# A nanobody against a DUF6129 family protein

The target is a DUF6129 family protein from Aliagarivorans, possibly a single domain of it, and the binder is a 112-residue nanobody. All structures here are models, and every effect on binding is an estimate that no experiment has tested.

Target sequence: MSMRNTPIESQLLEKLVLEISAKPEEAAIQQLRQHYPGLPMIVCSEDDMFEREPFQTHEGFDLHLMARSMGCARLTHQLESAAGVIIALHEEE

Starting nanobody: EVQLVESGGGLVQAGGSLRLSCVASGIPSRLENMAWYRQPPGNERDWVATITSRGTFYADSVKGRFTVSRDNAKNTLYLQMNSLEPEDTATYYCWDDLRFIWGQGTLVTVSS

Modelled complex:
């Protein structure tokens, strides 16, 4: 198994969502990265995603999945295609 | 197409310092969301540091010893590593958060 070939398991995603929900603030989420080796994470504002439909919507943030593609990053709604996650924080929070 | 090339690794004694560079080629926007990861021998890649437009962030194991910075005019991301310990021995990778691309890595070996 290569470093980037590990699929995102639904149970891993559920754990991540619970931890983000406990403190949906950028500094806390950036620190969560150290607990998820092999999983690239991006933290941004929901405004950076414009009108793109998230994979999941939660209180305080949206979750998007990124697939690796030739030359460009792409969003996906399929866990088996995901190579990383984007946590888009809601401004009101 | 964007490519990332790390350099600056080598052999250093414990307590020493190194500065790693990551040069981005192609059309990187501004190196606004970049990270350093490291892969110790026989382990997975661990997050080390992130730089964004909003600030810098560090793993607990390197906080206070490592500093991430960038020079957008040179399309270069830096990692200044001070007070190196044998546990810092790893291949260090640059990561572009926006494009999901890795560099090829640069090896850092810290001897006791």
């Amino acid at each position: 198994m290569s470093m980037r070939n590990t699929p995102i398991e639904s149970q891993l995603l559920e754990k991540l969502v619970l931890e983000i929900s406990a403190k949906p603030e950028e500094a806390a989420i950036q620190q969560l990265r150290q607990h998820y080796p092999g999983l690239p994470m991006i933290v941004c504002s929901e405004d950076d995603m414009f009108e793109r439909e998230p994979f999941q919507t939660h209180e305080g943030f949206d979750l998007h999945l990124m697939a690796r593609s030739m030359g460009c990053a792409r969003l996906t709604h399929q866990l088996e295609s995901a190579a990383g996650v984007i946590i888009a924080l809601h401004e009101e929070e | 197409e964007v490519q990332l090339v790390e350099s600056g690794g080598g052999l250093v004694q414990a307590g020493g310092s190194l500065r790693l560079s990551c040069v981005a080629s192609g059309i990187p926007s501004r190196l606004e969301n970049m990270a350093w990861y490291r892969q110790p021998p026989g382990n997975e890649r661990d997050w080390v540091a992130t730089i964004t437009s909003r600030g810098t962030f560090y793993a607990d194991s390197v906080k206070g010893r490592f500093t991430v910075s960038r020079d957008n005019a040179k399309n270069t991301l830096y990692l200044q590593m001070n007070s190196l310990e044998p546990e810092d021995t790893a291949t260090y990778y640059c990561w572009d958060d926006l494009r999901f691309i890795w560099g090829q890595g640069t090896l850092v070996t810290v001897s006791s």

Residues are numbered sequentially along each chain, not by an antibody scheme.

The starting design lays CDR2 along a target helix. Binder Arg54 forms a salt bridge with target Glu26, and binder Phe57 rests on Glu26, Ala27 and Gln30. The helix also presents Arg33, which receives a hydrogen bond from binder Thr50 and a salt bridge from binder Asp97. In CDR3, Trp95 covers target Pro40, while Phe100 lies on the strand residues Ile42 and Met66. The framework adds contacts with target Met3, Gln34 and Gly38.

Each round mutates the template, meaning the best design so far, and is judged against it.

## Across the three binding loops

Round 1 introduces p.Thr50Tyr, and predicted affinity goes sharply down. Thr50, in the binder's CDR2, hydrogen-bonds to target Arg33, whereas the tyrosine variant yields no reliable pose. Tyrosine keeps a hydroxyl but carries it on a long ring, which probably cannot fit so close to the helix.

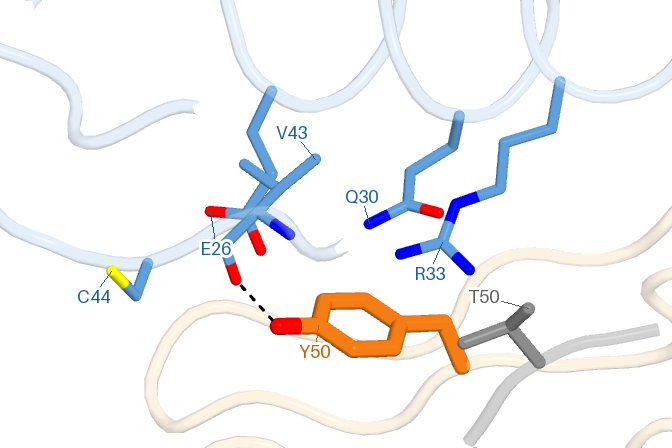
Close-up of p.Thr50Tyr near target Glu26, Gln30, Arg33 and Val43, with the old side chain gray, the new one orange and target residues blue. Only one of the repeated predictions is pictured each time, with dashes for its possible hydrogen bonds; the text counts only contacts that most of the models share.

Following p.Ala59Lys + p.Arg99Thr in round 2, the target is predicted to be bound better. Binder position 59, in CDR2, only grazes target Gln34 before and after. In CDR3, Arg99 merely brushes target Ala73, but Thr99 makes a backbone-to-backbone hydrogen bond with it. Binder Trp95 gains target Met66 and Phe100 gains Leu75, while Trp47 loses Gln30. A better seated CDR3 is a plausible cause, but neither mutation is tested alone, so the credit cannot be assigned. Both enter the template.

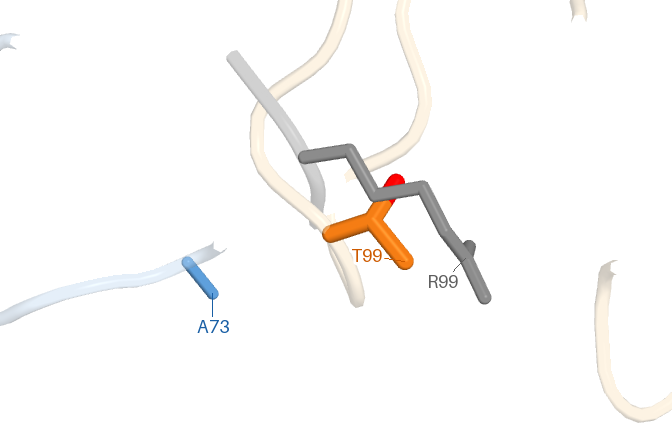
Close-up of p.Arg99Thr with target Ala73.

With p.Glu32Ser in place in round 3, the modelled binder plausibly holds the target less well. Neither residue at this CDR1 position makes a lasting target contact. Elsewhere, binder Thr50 loses its bond to target Arg33 and Phe100 loses Leu75. The effect appears indirect, perhaps through loop shape or charge, and the template keeps Glu32.

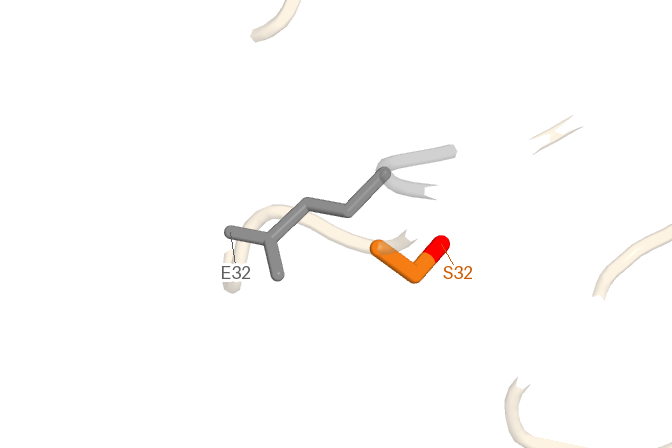
Close-up of p.Glu32Ser, with no target residue near enough to be drawn.

## CDR3 and the target's strands

The round 4 variant, p.Phe100Leu, has lower computed affinity than the template. Binder Phe100 spans a nonpolar patch made of target Ile42, Met66, Ala73, Leu75 and Ile86. Leucine retains the first three but misses Leu75 and Ile86, and a new contact between binder Thr50 and target Gln30 does not compensate. The patch seems to need the ring's reach as well as its hydrophobicity.

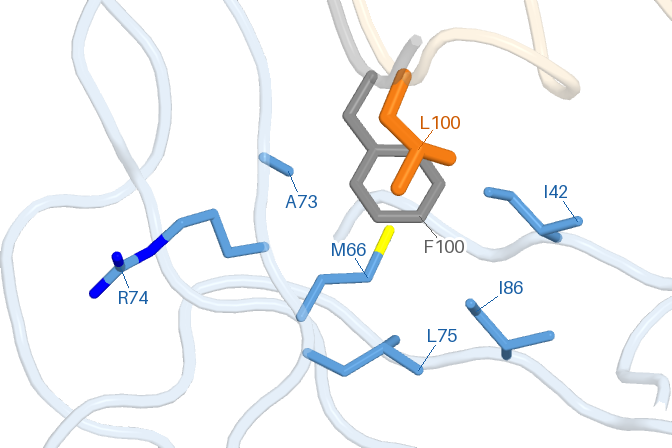
Close-up of p.Phe100Leu among target Ile42, Met66, Ala73, Leu75 and Ile86.

Round 5 brings p.Asp97Val, and predicted affinity goes down. In this template, CDR3's Asp97 touches target Ile42 but no longer shows its initial salt bridge. Valine also touches Ile42, and binder Phe100 picks up target Pro40 and Ala83. However, binder Tyr37 and Thr50 both lose hydrogen bonds to target Arg33, and binder Glu44 leaves Gly38. An acid here may help to position the arginine even without a direct bond.

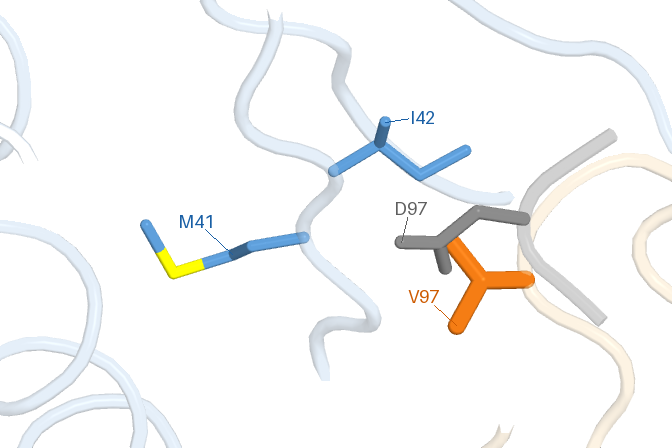
Close-up of p.Asp97Val beside target Met41 and Ile42.

## CDR2 and the target's helix

Following p.Phe57Leu in round 6, the target is expected to be bound far more weakly. The binder's ring lies across target Glu26, Ala27 and Gln30, and with leucine no dependable complex emerges. A branched side chain may be a poor substitute for a flat face against this helix.

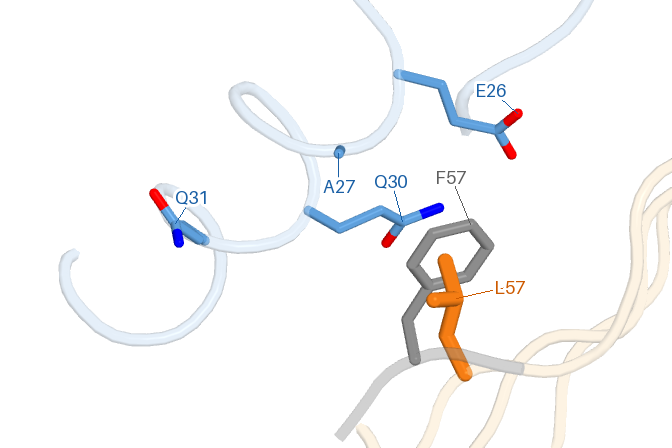
Close-up of p.Phe57Leu with target Glu26, Ala27, Gln30 and Gln31.

With p.Arg54Ile in round 7, the modelled binder plausibly binds much worse. Arg54 in CDR2 pairs with target Glu26, while the isoleucine variant cannot be placed with confidence. A short, uncharged side chain offers the glutamate no partner, which suggests that this salt bridge is an anchor.

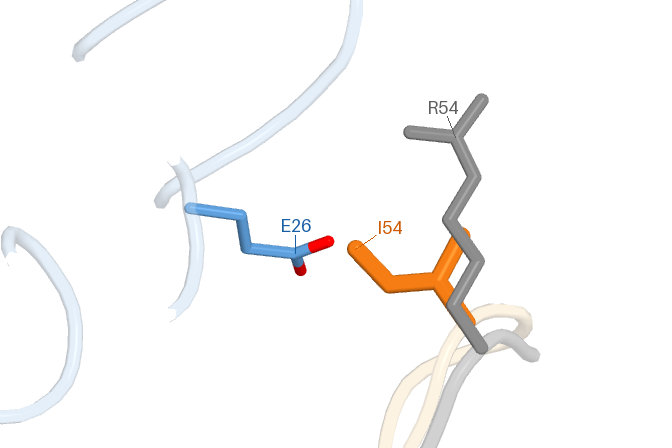
Close-up of p.Arg54Ile near target Glu26, with the variant laid onto the earlier design's pose.

Variant p.Phe57Ser, in round 8, shows decreased predicted affinity. Serine keeps only target Gln30 of the ring's three partners. Binder Thr50 now touches and hydrogen-bonds to Gln30, but this apparently cannot repay the lost cover over Glu26 and Ala27.

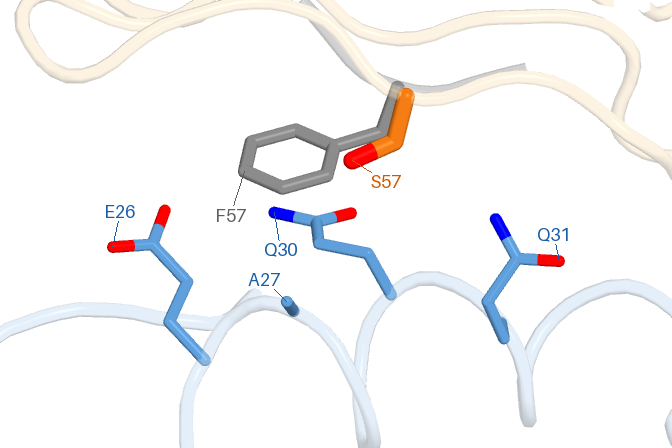
Close-up of p.Phe57Ser with target Glu26, Ala27, Gln30 and Gln31.

Round 9 substitutes p.Phe57Gln, and computed affinity goes down. Glutamine reaches target Ala27 and Gln30 and adds a hydrogen bond to Gln31, while binder Thr50 again engages Gln30. Contact with Glu26 disappears, as does that between binder Phe100 and target Leu75. Extra hydrogen bonds seem not to replace aromatic packing, and the template retains Phe57.

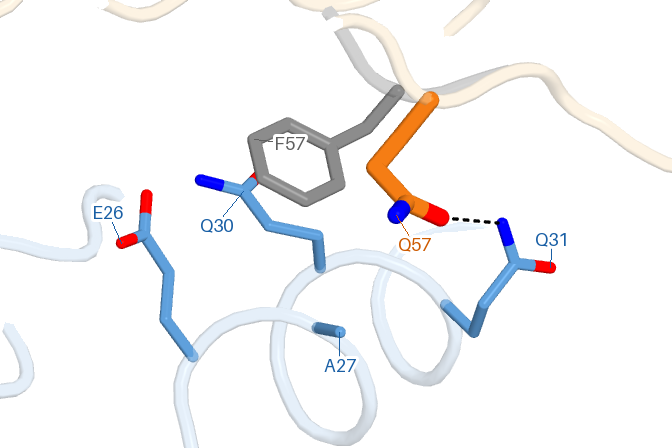
Close-up of p.Phe57Gln with target Glu26, Ala27, Gln30 and Gln31.

## Position 35 and the two phenylalanine sites

Following p.Ala35Lys in round 10, the target is predicted to be bound far less well. Ala35, in the binder's CDR1, lies at the margin of contact with target Arg33, and the lysine variant finds no convincing pose. A long, positive side chain next to an arginine probably brings both crowding and repulsion.

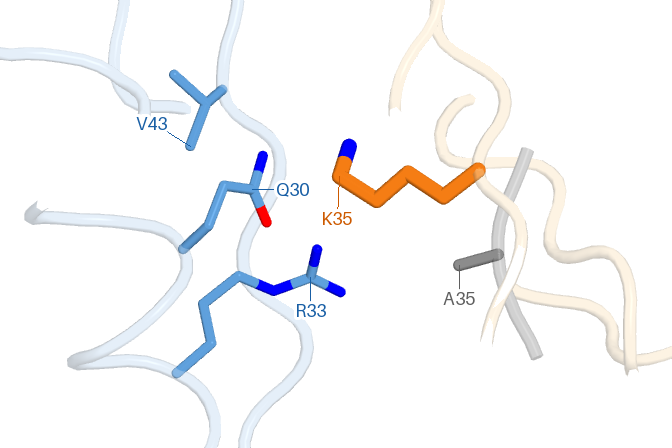
Close-up of p.Ala35Lys near target Gln30, Arg33 and Val43.

With p.Phe100Asp in round 11, the modelled binder plausibly suffers a large loss of affinity. The ring's packing from target Ile42 to Ile86 gives way to a model with no trustworthy binding position. Aspartate is smaller still than leucine, and burying its charge on a nonpolar patch would mean shedding water with little in return.

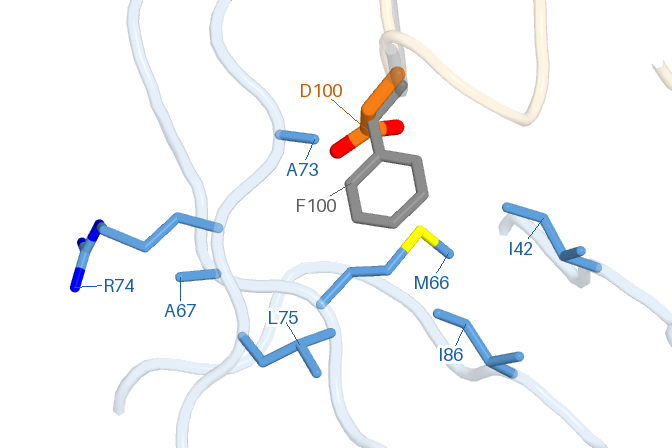
Close-up of p.Phe100Asp near target Ile42, Met66, Ala73, Leu75 and Ile86, with the variant laid onto the earlier design's pose.

Round 12's variant, p.Phe57Thr, has greatly decreased predicted affinity. The ring's contacts with target Glu26, Ala27 and Gln30 are removed, and no reliable pose remains. Loss of the aromatic face fits every substitution here so far, but the contacts do not explain why threonine and leucine fare worse than serine and glutamine.

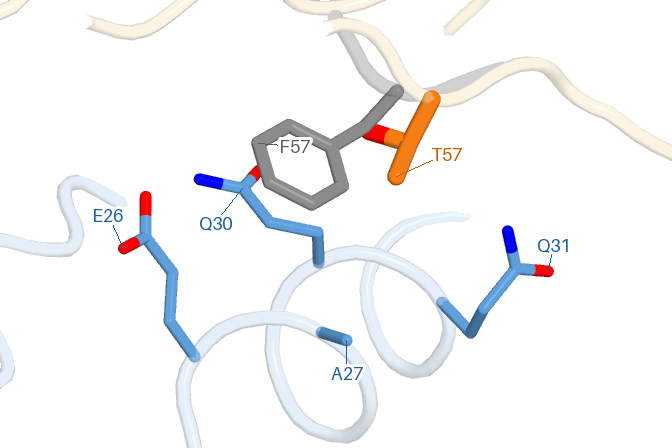
Close-up of p.Phe57Thr with target Glu26, Ala27, Gln30 and Gln31.

Round 13 combines p.Phe57Pro + p.Thr99Asn, and predicted affinity goes sharply down. Binder Pro57 touches only target Gln30, and binder Thr50 trades its bond to Arg33 for one to Gln30. Asn99 makes no persistent contact, and the backbone bond to target Ala73 passes from binder position 99 to Phe100. Both loops are disturbed, so the loss cannot be pinned on either mutation, and neither is kept.

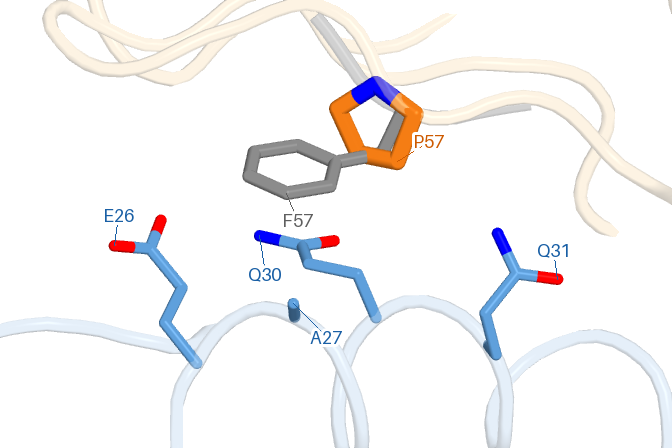
Close-up of p.Phe57Pro with target Glu26, Ala27, Gln30 and Gln31.

## Around target Arg33 and the neighbouring surfaces

Following p.Asp97Glu in round 14, the target is predicted to be bound far better. The template's aspartate touches only target Ile42, whereas glutamate keeps that contact and forms a salt bridge with Arg33. Binder Trp95 also gains target Met41. One extra methylene probably lets the carboxylate reach the arginine comfortably. Together with the valine result, this suggests that both charge and length matter. Glu97 joins the template.

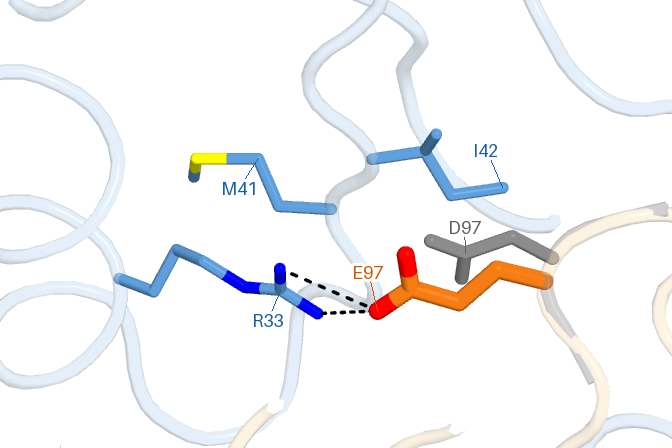
Close-up of p.Asp97Glu with target Arg33, Met41 and Ile42.

With p.Tyr58Asp in round 15, the modelled binder plausibly binds less tightly. This CDR2 residue bonds to target Gln31 through its backbone, and aspartate preserves the bond, yet the binder shifts. Its Tyr37 gives up target Arg33, Pro40 and Met41 for Pro37 and Gly38, and its Asn33 meets target Ile42. The tyrosine may support the loop from within the nanobody, though the local contacts do not explain the movement. Tyr58 stays.

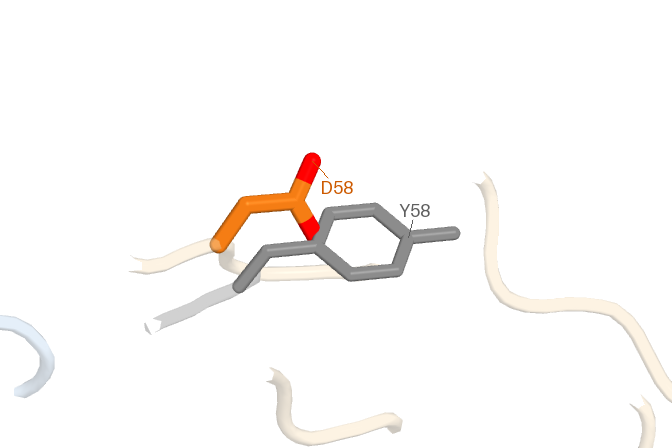
Close-up of p.Tyr58Asp, with no target residue close enough to be shown.

Variant p.Ala35Asp, in round 16, has increased predicted affinity. Where the binder's alanine scarcely reaches target Arg33, aspartate forms a salt bridge with it. The contrast with lysine suggests that this site suits a short, negative side chain. Asp35 is carried forward, giving the arginine a second acidic partner.

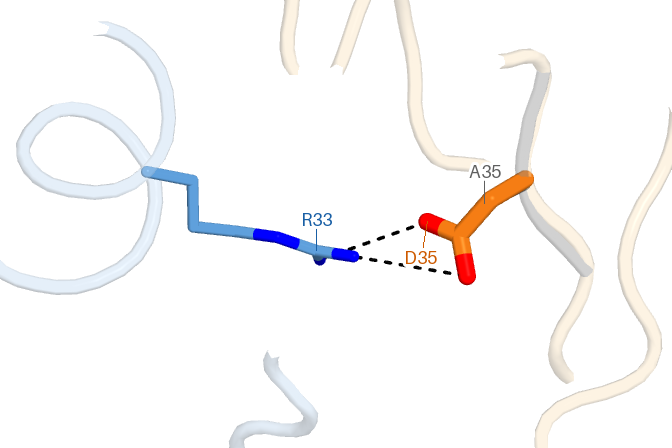
Close-up of p.Ala35Asp with target Arg33.

Round 17 applies p.Phe100Leu to the updated template, and predicted affinity goes down. This time the binder moves, and leucine leaves the whole nonpolar patch to touch only target Pro40. Binder Tyr37 and Asn33 change partners as in round 15. Even with two acids available for target Arg33, the ring appears necessary to hold the pose, and Phe100 is retained.

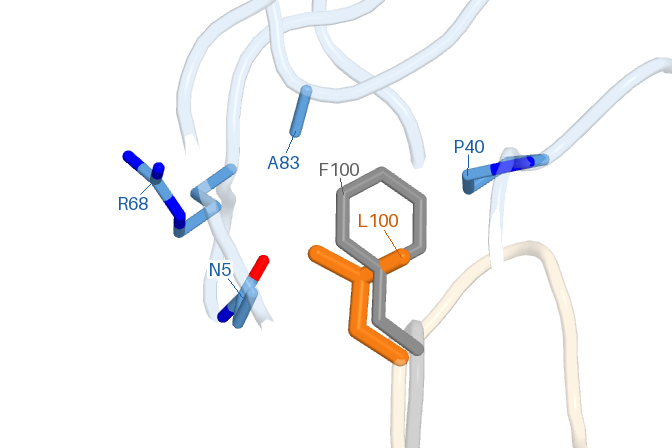
Close-up of p.Phe100Leu with target Asn5, Pro40, Arg68 and Ala83, with the old binder laid onto the new pose.

## The assembled interface

The best design is the round 16 template, carrying p.Ala35Asp + p.Ala59Lys + p.Asp97Glu + p.Arg99Thr. It is predicted to bind far better than the starting nanobody, and its interface is modelled with confidence.

Final nanobody: EVQLVESGGGLVQAGGSLRLSCVASGIPSRLENMDWYRQPPGNERDWVATITSRGTFYKDSVKGRFTVSRDNAKNTLYLQMNSLEPEDTATYYCWDELTFIWGQGTLVTVSS

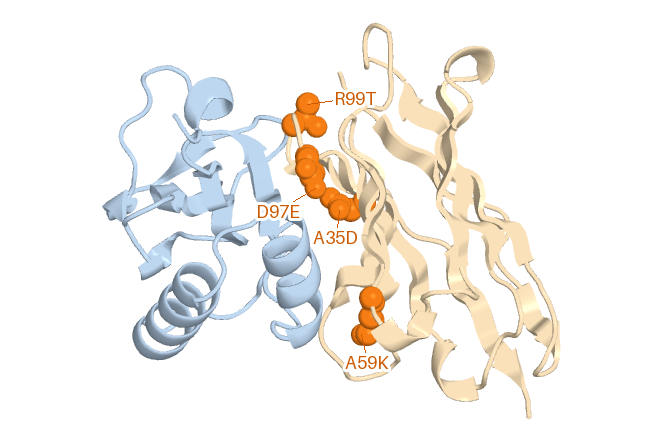
The whole final complex, with the target pale blue, the binder pale orange and side chains that differ from the start as orange spheres.

## What the target wants from a binder

The predictions favor surrounding target Arg33 with acids of suitable length, aspartate at binder position 35 and glutamate at 97, supported by hydrogen bonds from Tyr37 and Thr50. They disfavor a positive charge at 35, a nonpolar residue at 97 and a bulky ring at 50.

Along the target helix, they favor binder Arg54 opposite Glu26 and Phe57 across Glu26, Ala27 and Gln30. On the strands, they favor binder Phe100 over Ile42, Met66, Leu75 and Ile86, with Trp95 alongside. Every smaller or more polar replacement tried for either phenylalanine lowers predicted affinity.

Binder Lys59 and Thr99 are supported only as a pair. The models also favor leaving binder Glu32 and Tyr58 alone, since changing either disturbs contacts elsewhere although neither side chain makes a steady contact with the target.